Target, a DUF2158 domain-containing protein or one domain of it: MSDPKLLDSKNQVVALGDIVRVVTLSKKFIKSFPEEERILIESMIGNFFKVMAIDEEGQPCVMREWHDEHGLLQTHVIALDPEEMEKI

Starting binder, a 117-residue nanobody: QVQLQESGGGLVQPGGSLRLSCAASGSTISGYVVGWYRQAPGKQREPVAISYTDGSTNYAEPVKGRFTISRDNAQNKVYLQMNSLKPEDTAVYYCWLLDKPERTGSWGQGTQVTVSS

Structure prediction before any mutation:
């Protein structure tokens, strides 16, 4: 049996490099980020992201990139549960 | 904190091979998921290969069977062996380290690979 965390909300297999739409993120998860970053995390909902990694728990991960106050590229790495994504 | 430096890129003919190396400093790689990524001109950065702490690997479909990621925890290095290179493999290649507790990752500076006759 394949790892359930490698499936999307429609039971499609999700692999490295696939494009997924972020369908939902819980309010608890969003609040776990520093307050100034929450708008960036919320903005992911409804948008398309490439699966940039699979973590050691088998979760597909997407990245939200932004530039900090020093102009340096920063990333949020977000591991997605099956119900949170839909493969395109 | 963690600094990653890639090397081994260059110009190679289609069908050729290259071996990329990534040296890490500031932290060991032994406890982290590490990977190789690439970005062609005008395109978004994309994953190529990932190495896990248990020795398992994951590859993007376009490179399966042609590329091999490996790590040397003792020397704190990650490698990408690229065989049967194609023009579409032309890109800047980056190594990357996932810091899952901090929900962030660290990128190297990149090394150019050009596959052209």
């Amino acid at each position: 049996m394949s790892d359930p965390k490698l499936l999307d909300s429609k039971n499609q297999v999700v692999a490295l490099g696939d494009i997924v739409r972020v369908v939902t993120l819980s309010k608890k998860f969003i609040k776990s980020f520093p307050e100034e970053e929450r708008i960036l995390i919320e903005s992911m909902i409804g948008n398309f992201f490439k699966v940039m990694a699979i973590d050691e728990e088998g979760q597909p991960c997407v990245m939200r990139e932004w530039h900090d106050e020093h102009g340096l590229l920063q990333t949020h790495v977000i591991a997605l549960d099956p119900e949170e994504m839909e493969k395109i | 904190q963690v600094q990653l430096q890639e090397s081994g890129g260059g110009l190679v003919q289609p069908g050729g091979s290259l071996r990329l190396s990534c040296a890490a400093s500031g932290s060991t790689i032994s406890g982290y998921v590490v990977g190789w990524y690439r970005q062609a001109p005008g395109k978004q950065r994309e994953p190529v290969a990932i190495s896990y702490t248990d020795g398992s690997t994951n590859y993007a479909e376009p490179v399966k069977g042609r590329f091999t990621i490996s790590r040397d925890n003792a020397q704190n290095k990650v490698y990408l062996q690229m065989n049967s290179l194609k023009p579409e493999d032309t890109a800047v290649y980056y190594c990357w380290l996932l810091d899952k507790p901090e929900r962030t990752g660290s990128w190297g500076q990149g090394t150019q690979v050009t596959v052209s006759s």

The site is mostly strand, including target Lys50 to Asp55, Cys61, Met63 and Gln74 to Val77. It is bordered by the target's acidic Glu56–Glu57 loop, Leu16, and Ser32 and Phe33 at a helix end. Numbering is sequential along each chain and follows no antibody scheme.

All structures and binding outcomes here are computed, not measured. Each variant changes the binder and is compared with the baseline, the best design up to that point.

## Variant 1

R103Q, T104N and G105Q alter CDR3. Binder Arg103 hydrogen-bonds to target Ser32 and the Val77 backbone and lies against Phe33. Binder Thr104 bonds to the target's Thr75 backbone, and Gly105 grazes target Thr75 and Val77. As a result of these changes, predicted affinity drops sharply. No reliable pose emerges, so the cause cannot be localized.

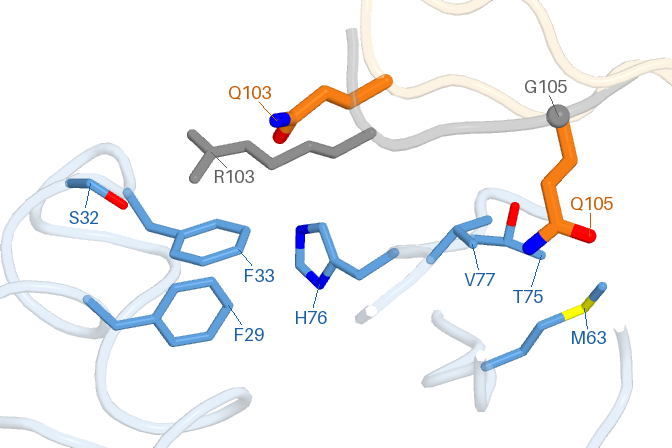
R103Q and G105Q are overlaid on the baseline pose near target Ser32, Phe33 and Val77, with old side chains gray, new ones orange and target residues blue. In every panel, a dashed line is a polar contact in that particular model; the text goes by what most predictions agree on, which may be fewer bonds.

## Variant 2

Y59N, L98H and R103Y replace a CDR2 tyrosine that brushes target Leu16, a CDR3 leucine resting on target Val77, and Arg103. The modelled effect on binding is strongly unfavorable. The binder cannot be placed with confidence, and lost contacts at either CDR3 position could contribute.

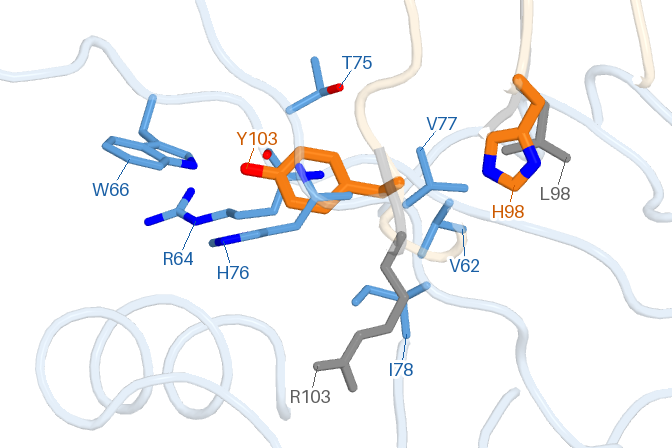
R103Y and L98H are overlaid on the baseline pose near target Trp66 and Thr75 to Ile78.

## Variant 3

L98I, R103F and T104F alter the CDR3 residues that meet target Val77, Ser32 and Thr75. The predicted interaction loses much of the baseline's strength. The pose is again uncertain. Phenylalanine side chains cannot hydrogen-bond, which may matter along this polar edge.

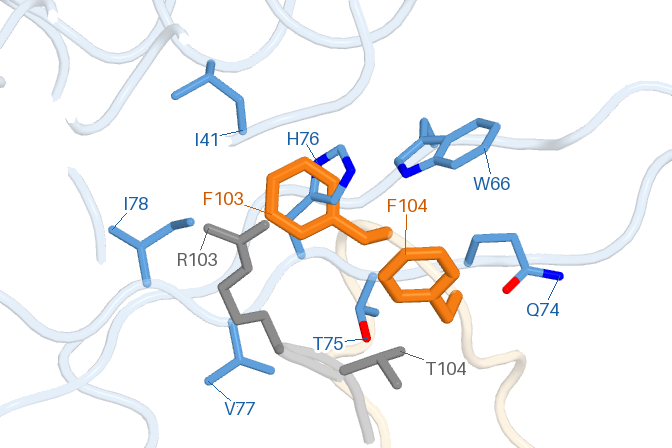
R103F and T104F are overlaid on the baseline pose near target Gln74 to Ile78.

## Variant 4

N58T and Y59F change CDR2 residues touching target Leu16, while W96Q replaces a CDR3 tryptophan covering target Ala53, Met63 and Val77. In silico, this looks like a major downgrade. No dependable pose results. Glutamine plausibly covers that hydrophobic patch poorly, though it is not tested alone.

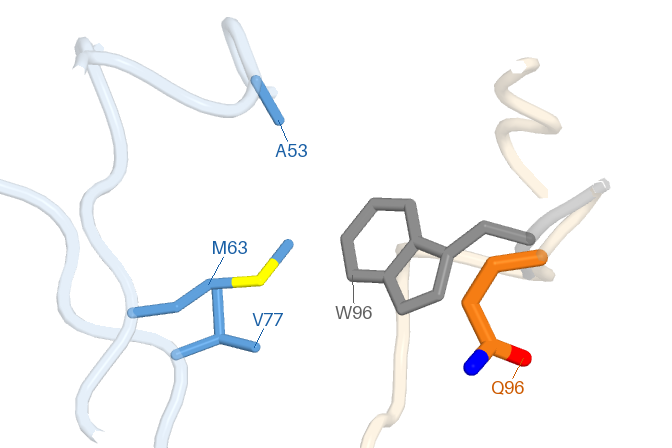
W96Q is overlaid on the baseline pose beside target Ala53, Met63 and Val77.

## Variant 5

Y59R, K100R and R103P alter Tyr59, Arg103 and a CDR3 lysine that forms salt bridges with target Asp55 and Glu57. Grafting them onto the baseline greatly loosens its predicted grip. The model settles on no pose. Proline lacks an amide hydrogen and could disrupt backbone pairing with target Val77.

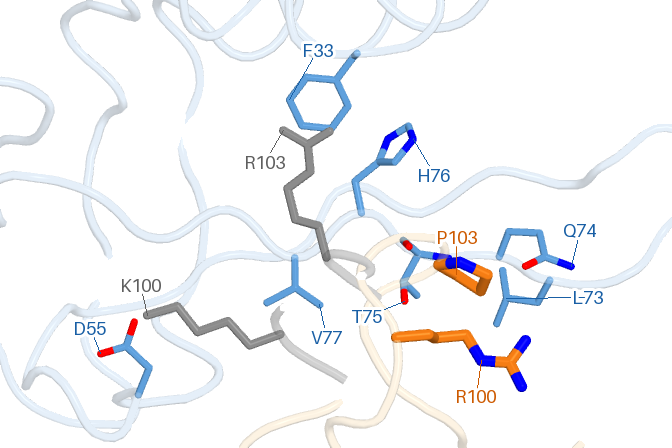
R103P and K100R are overlaid on the baseline pose near target Phe33, Asp55 and Val77.

## Variant 6

K100Q alone removes the charge facing target Asp55 and Glu57. As a result, computed affinity falls steeply. The pose becomes unreliable, suggesting that the salt bridges help in this particular background.

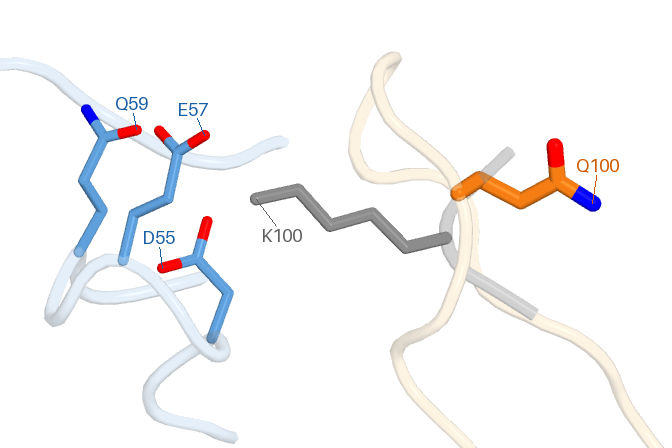
K100Q is shown with target Asp55, Glu57 and Gln59.

## Variant 7

G31P, Y52R and L98P span all three CDRs. Binder Gly31 has no steady contact, Tyr52 lies along target Ile54 to Glu56 and bonds to the Ile54 backbone, and Leu98 meets target Val77. The predicted effect is strongly favorable, and this becomes the baseline.

Binder Pro31 grazes target Glu56, Arg52 rests on target Ile54, and Pro98 contacts target Ala53. The prolines may stiffen the loops and arginine may suit the acidic surroundings, but the contacts do not explain so large a gain.

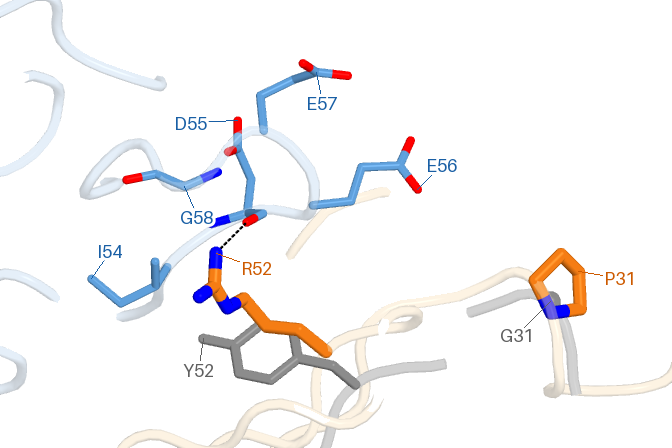
Y52R and G31P are shown with target Ile54 to Gly58.

## Variant 8

V33Y, R52T and P101F replace a CDR1 valine against target Asp55 and Glu56, the arginine on target Ile54, and a CDR3 proline on target Val77. The modelled interaction loses strength against the baseline.

Binder Tyr33 reaches target Ala53 and Asp55, and Thr52 touches target Glu56, but Phe101 finds no steady partner. Binder Glu102 also nears target Asp55, so repulsion may add to the lost packing.

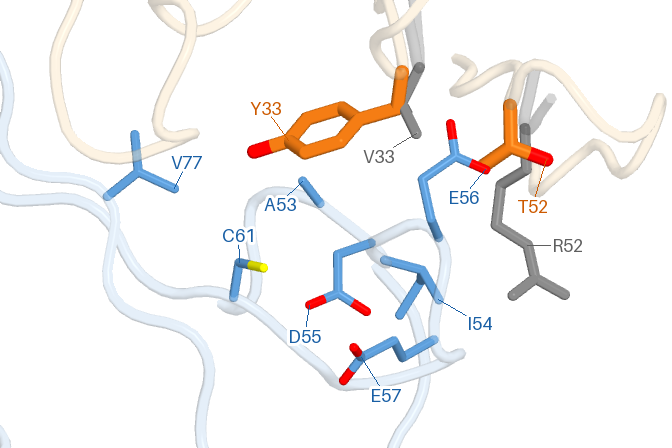
V33Y and R52T are shown with target Ala53 to Glu57.

## Variant 9

T53S trims a CDR2 threonine that now only skims target Glu56. In silico, this looks like an upgrade, and it is carried forward.

Binder Ser53 hydrogen-bonds to target Glu56 through both backbone and side chain, and Arg52 settles against the same glutamate. Losing the methyl group probably lets the loop approach more closely.

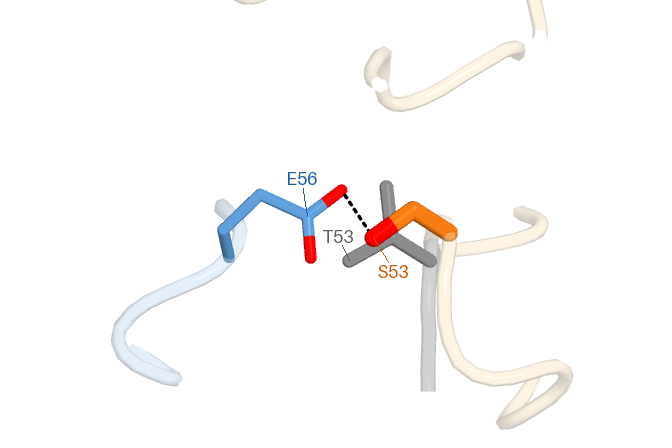
T53S is shown with target Glu56.

## Variant 10

K100Q returns on the current baseline, where binder Lys100 has no steady target contact. The change greatly weakens the predicted grip. No trustworthy pose is found, and direct contacts do not account for the loss.

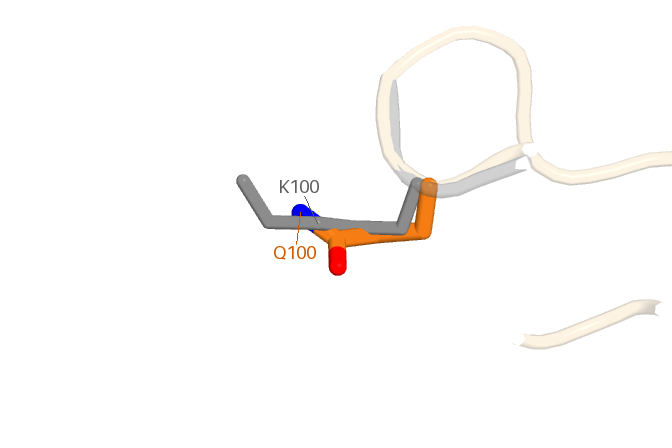
K100Q is overlaid on the baseline pose, with no target residue close enough to draw.

## Variant 11

R52D, S53R and P98D replace the binder's contacts with target Ile54 to Glu56 and with Ala53. As a result, predicted affinity decreases sharply. The binder has no convincing placement. Aspartates near an acidic loop and a hydrophobic patch are plausible liabilities, as is losing the serine hydroxyl.

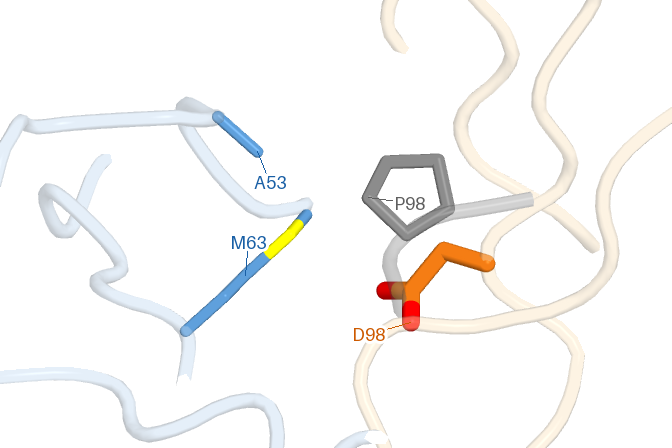
P98D is overlaid on the baseline pose beside target Ala53 and Met63.

## Variant 12

V33T, P98F and K100Q replace the valine against target Asp55 and Glu56, the proline on target Ala53, and the lysine without a steady partner. The computed effect is favorable, and all three changes enter the baseline.

Binder Thr33 hydrogen-bonds to target Glu56, and Phe98 covers target Asp55, Cys61 and Val77. Binder Gln100 bonds to target Glu57 and the Glu56 backbone. Since K100Q fares badly alone, its effect appears to depend on its neighbors, which may position it here.

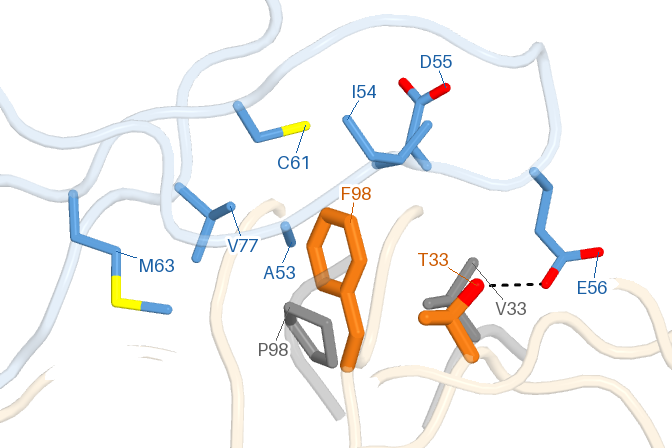
V33T and P98F are shown with target Asp55, Glu56, Cys61 and Val77.

## Variant 13

R103H, T104K and G105F alter the CDR3 stretch that bonds to target Ser32, Thr75 and Val77, with Gly105 just brushing the valine. The predicted interaction is weaker than the baseline's.

Binder His103 retains target Phe33 and Val77 but loses Ser32, and Lys104 makes only glancing contact. Binder Phe105 covers target Met52, Ala53, Met63 and Val77, while Trp96 loses the last two and framework Tyr37 loses its bond to the target's Met52 backbone. The new ring seems to displace existing contacts.

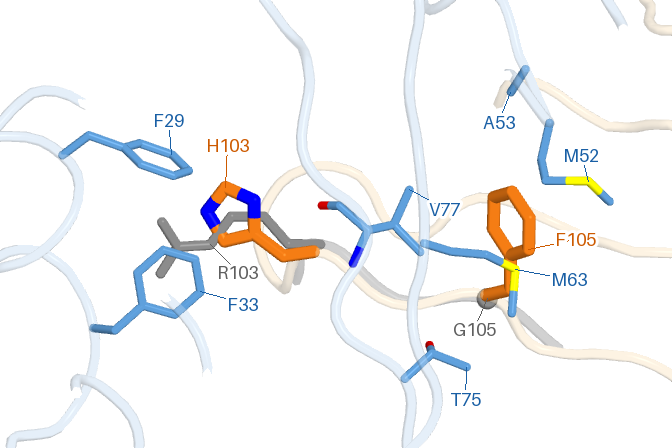
R103H and G105F are shown with target Phe33, Met52, Met63 and Val77.

## Variant 14

Y59F, R103H and G105F change light contacts with target Leu16 and Val77, along with the arginine bonded to target Ser32. In silico, this looks like a substantial downgrade.

Binder Phe59 still grazes target Leu16, and His103 again misses target Ser32. Binder Phe105 takes target Met63 and Val77 from Trp96, and Tyr37 loses its hydrogen bond, again suggesting crowding.

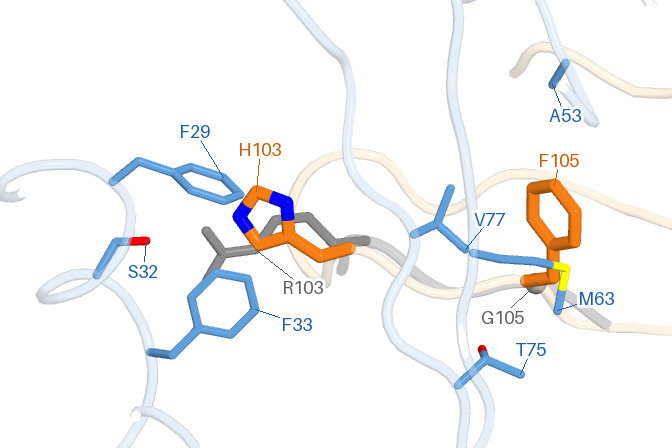
R103H and G105F are shown with target Ser32, Phe33, Met63 and Val77.

## Variant 15

T33V, Q100K and T104Y replace binder side chains that hydrogen-bond to target Glu56, Glu57 and Thr75. Grafting them onto the baseline loosens its modelled grip.

Binder Lys100 forms salt bridges with target Asp55 and Glu57, and Tyr104 reaches target Glu37, Trp66 and His76. These gains apparently fail to offset the lost Thr33 hydroxyl and Trp96's separation from target Ala53 and Val77.

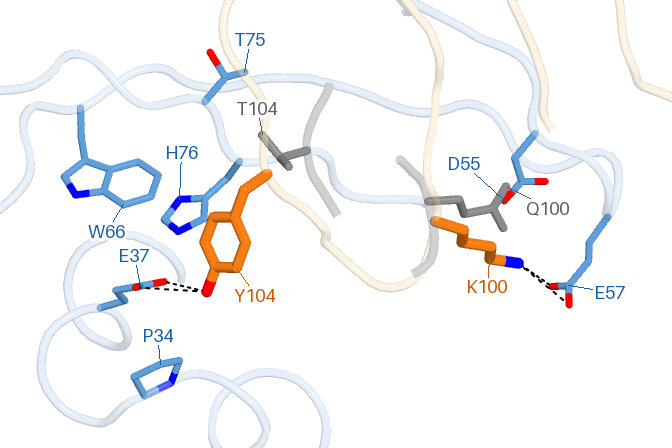
T104Y and Q100K are shown with target Glu37, Asp55, Glu57, Trp66 and His76.

## Variant 16

G105F alone replaces the glycine that skims target Val77. As a result, predicted affinity decreases greatly.

Binder Phe105 covers target Met52, Ala53, Met63 and Val77, but Tyr37 loses target Met52 and Trp96 loses target Met63. This change suffices to disturb both residues, probably by wedging into an occupied patch.

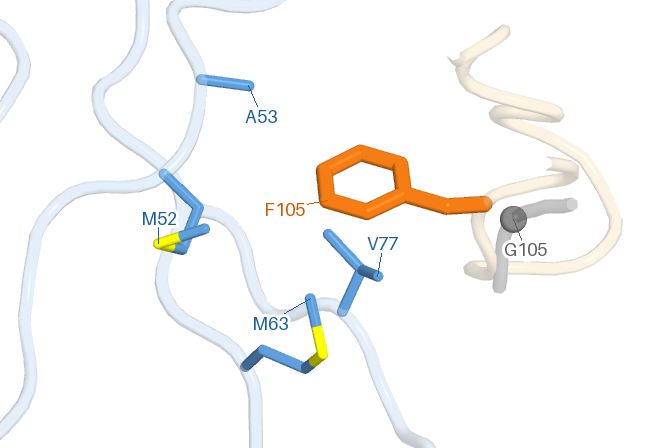
G105F is shown with target Met52, Ala53, Met63 and Val77.

## Final design

Variant 12 is the best overall, with a confidently modelled interface and far stronger predicted binding than the start. It carries G31P, V33T, Y52R, T53S, L98F and K100Q.

Its sequence: QVQLQESGGGLVQPGGSLRLSCAASGSTISPYTVGWYRQAPGKQREPVAISRSDGSTNYAEPVKGRFTISRDNAQNKVYLQMNSLKPEDTAVYYCWLFDQPERTGSWGQGTQVTVSS

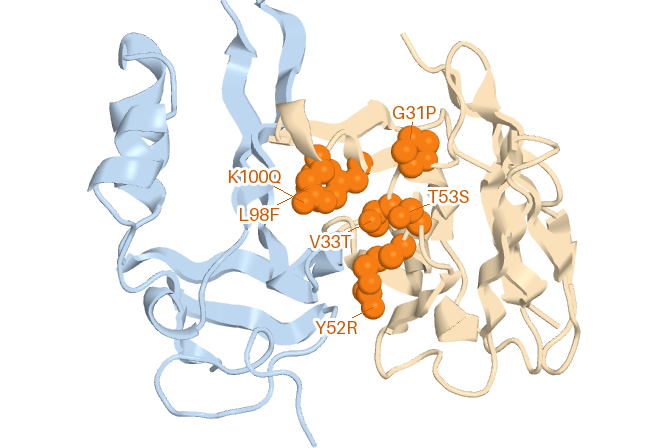
The final complex has the target in pale blue, the binder in pale orange, and side chains that differ from the start as orange spheres.

## What the target wants

The predictions favor hydrophobic cover of the strands. Binder Trp96 and Phe98 span target Ala53, Cys61, Met63 and Val77, supported by Tyr37 on target Met52, Trp107 on target Met63, and Pro47 and Ile50 on target Leu16.

At the acidic loop, they favor small hydroxyl side chains at binder positions 33 and 53, with Arg52 alongside. Gln100 is favored only in the company of Thr33 and Phe98. Binder Arg103 and Thr104 hold the edge at target Ser32, Thr75 and Val77; every variant replacing either fares worse, although neither is changed alone.

The predictions disfavor bulk at binder position 105 and, less certainly, acidic residues at 52 and 98 or a polar replacement for Trp96. New contacts appear to be a poor trade when they displace Tyr37 or Trp96.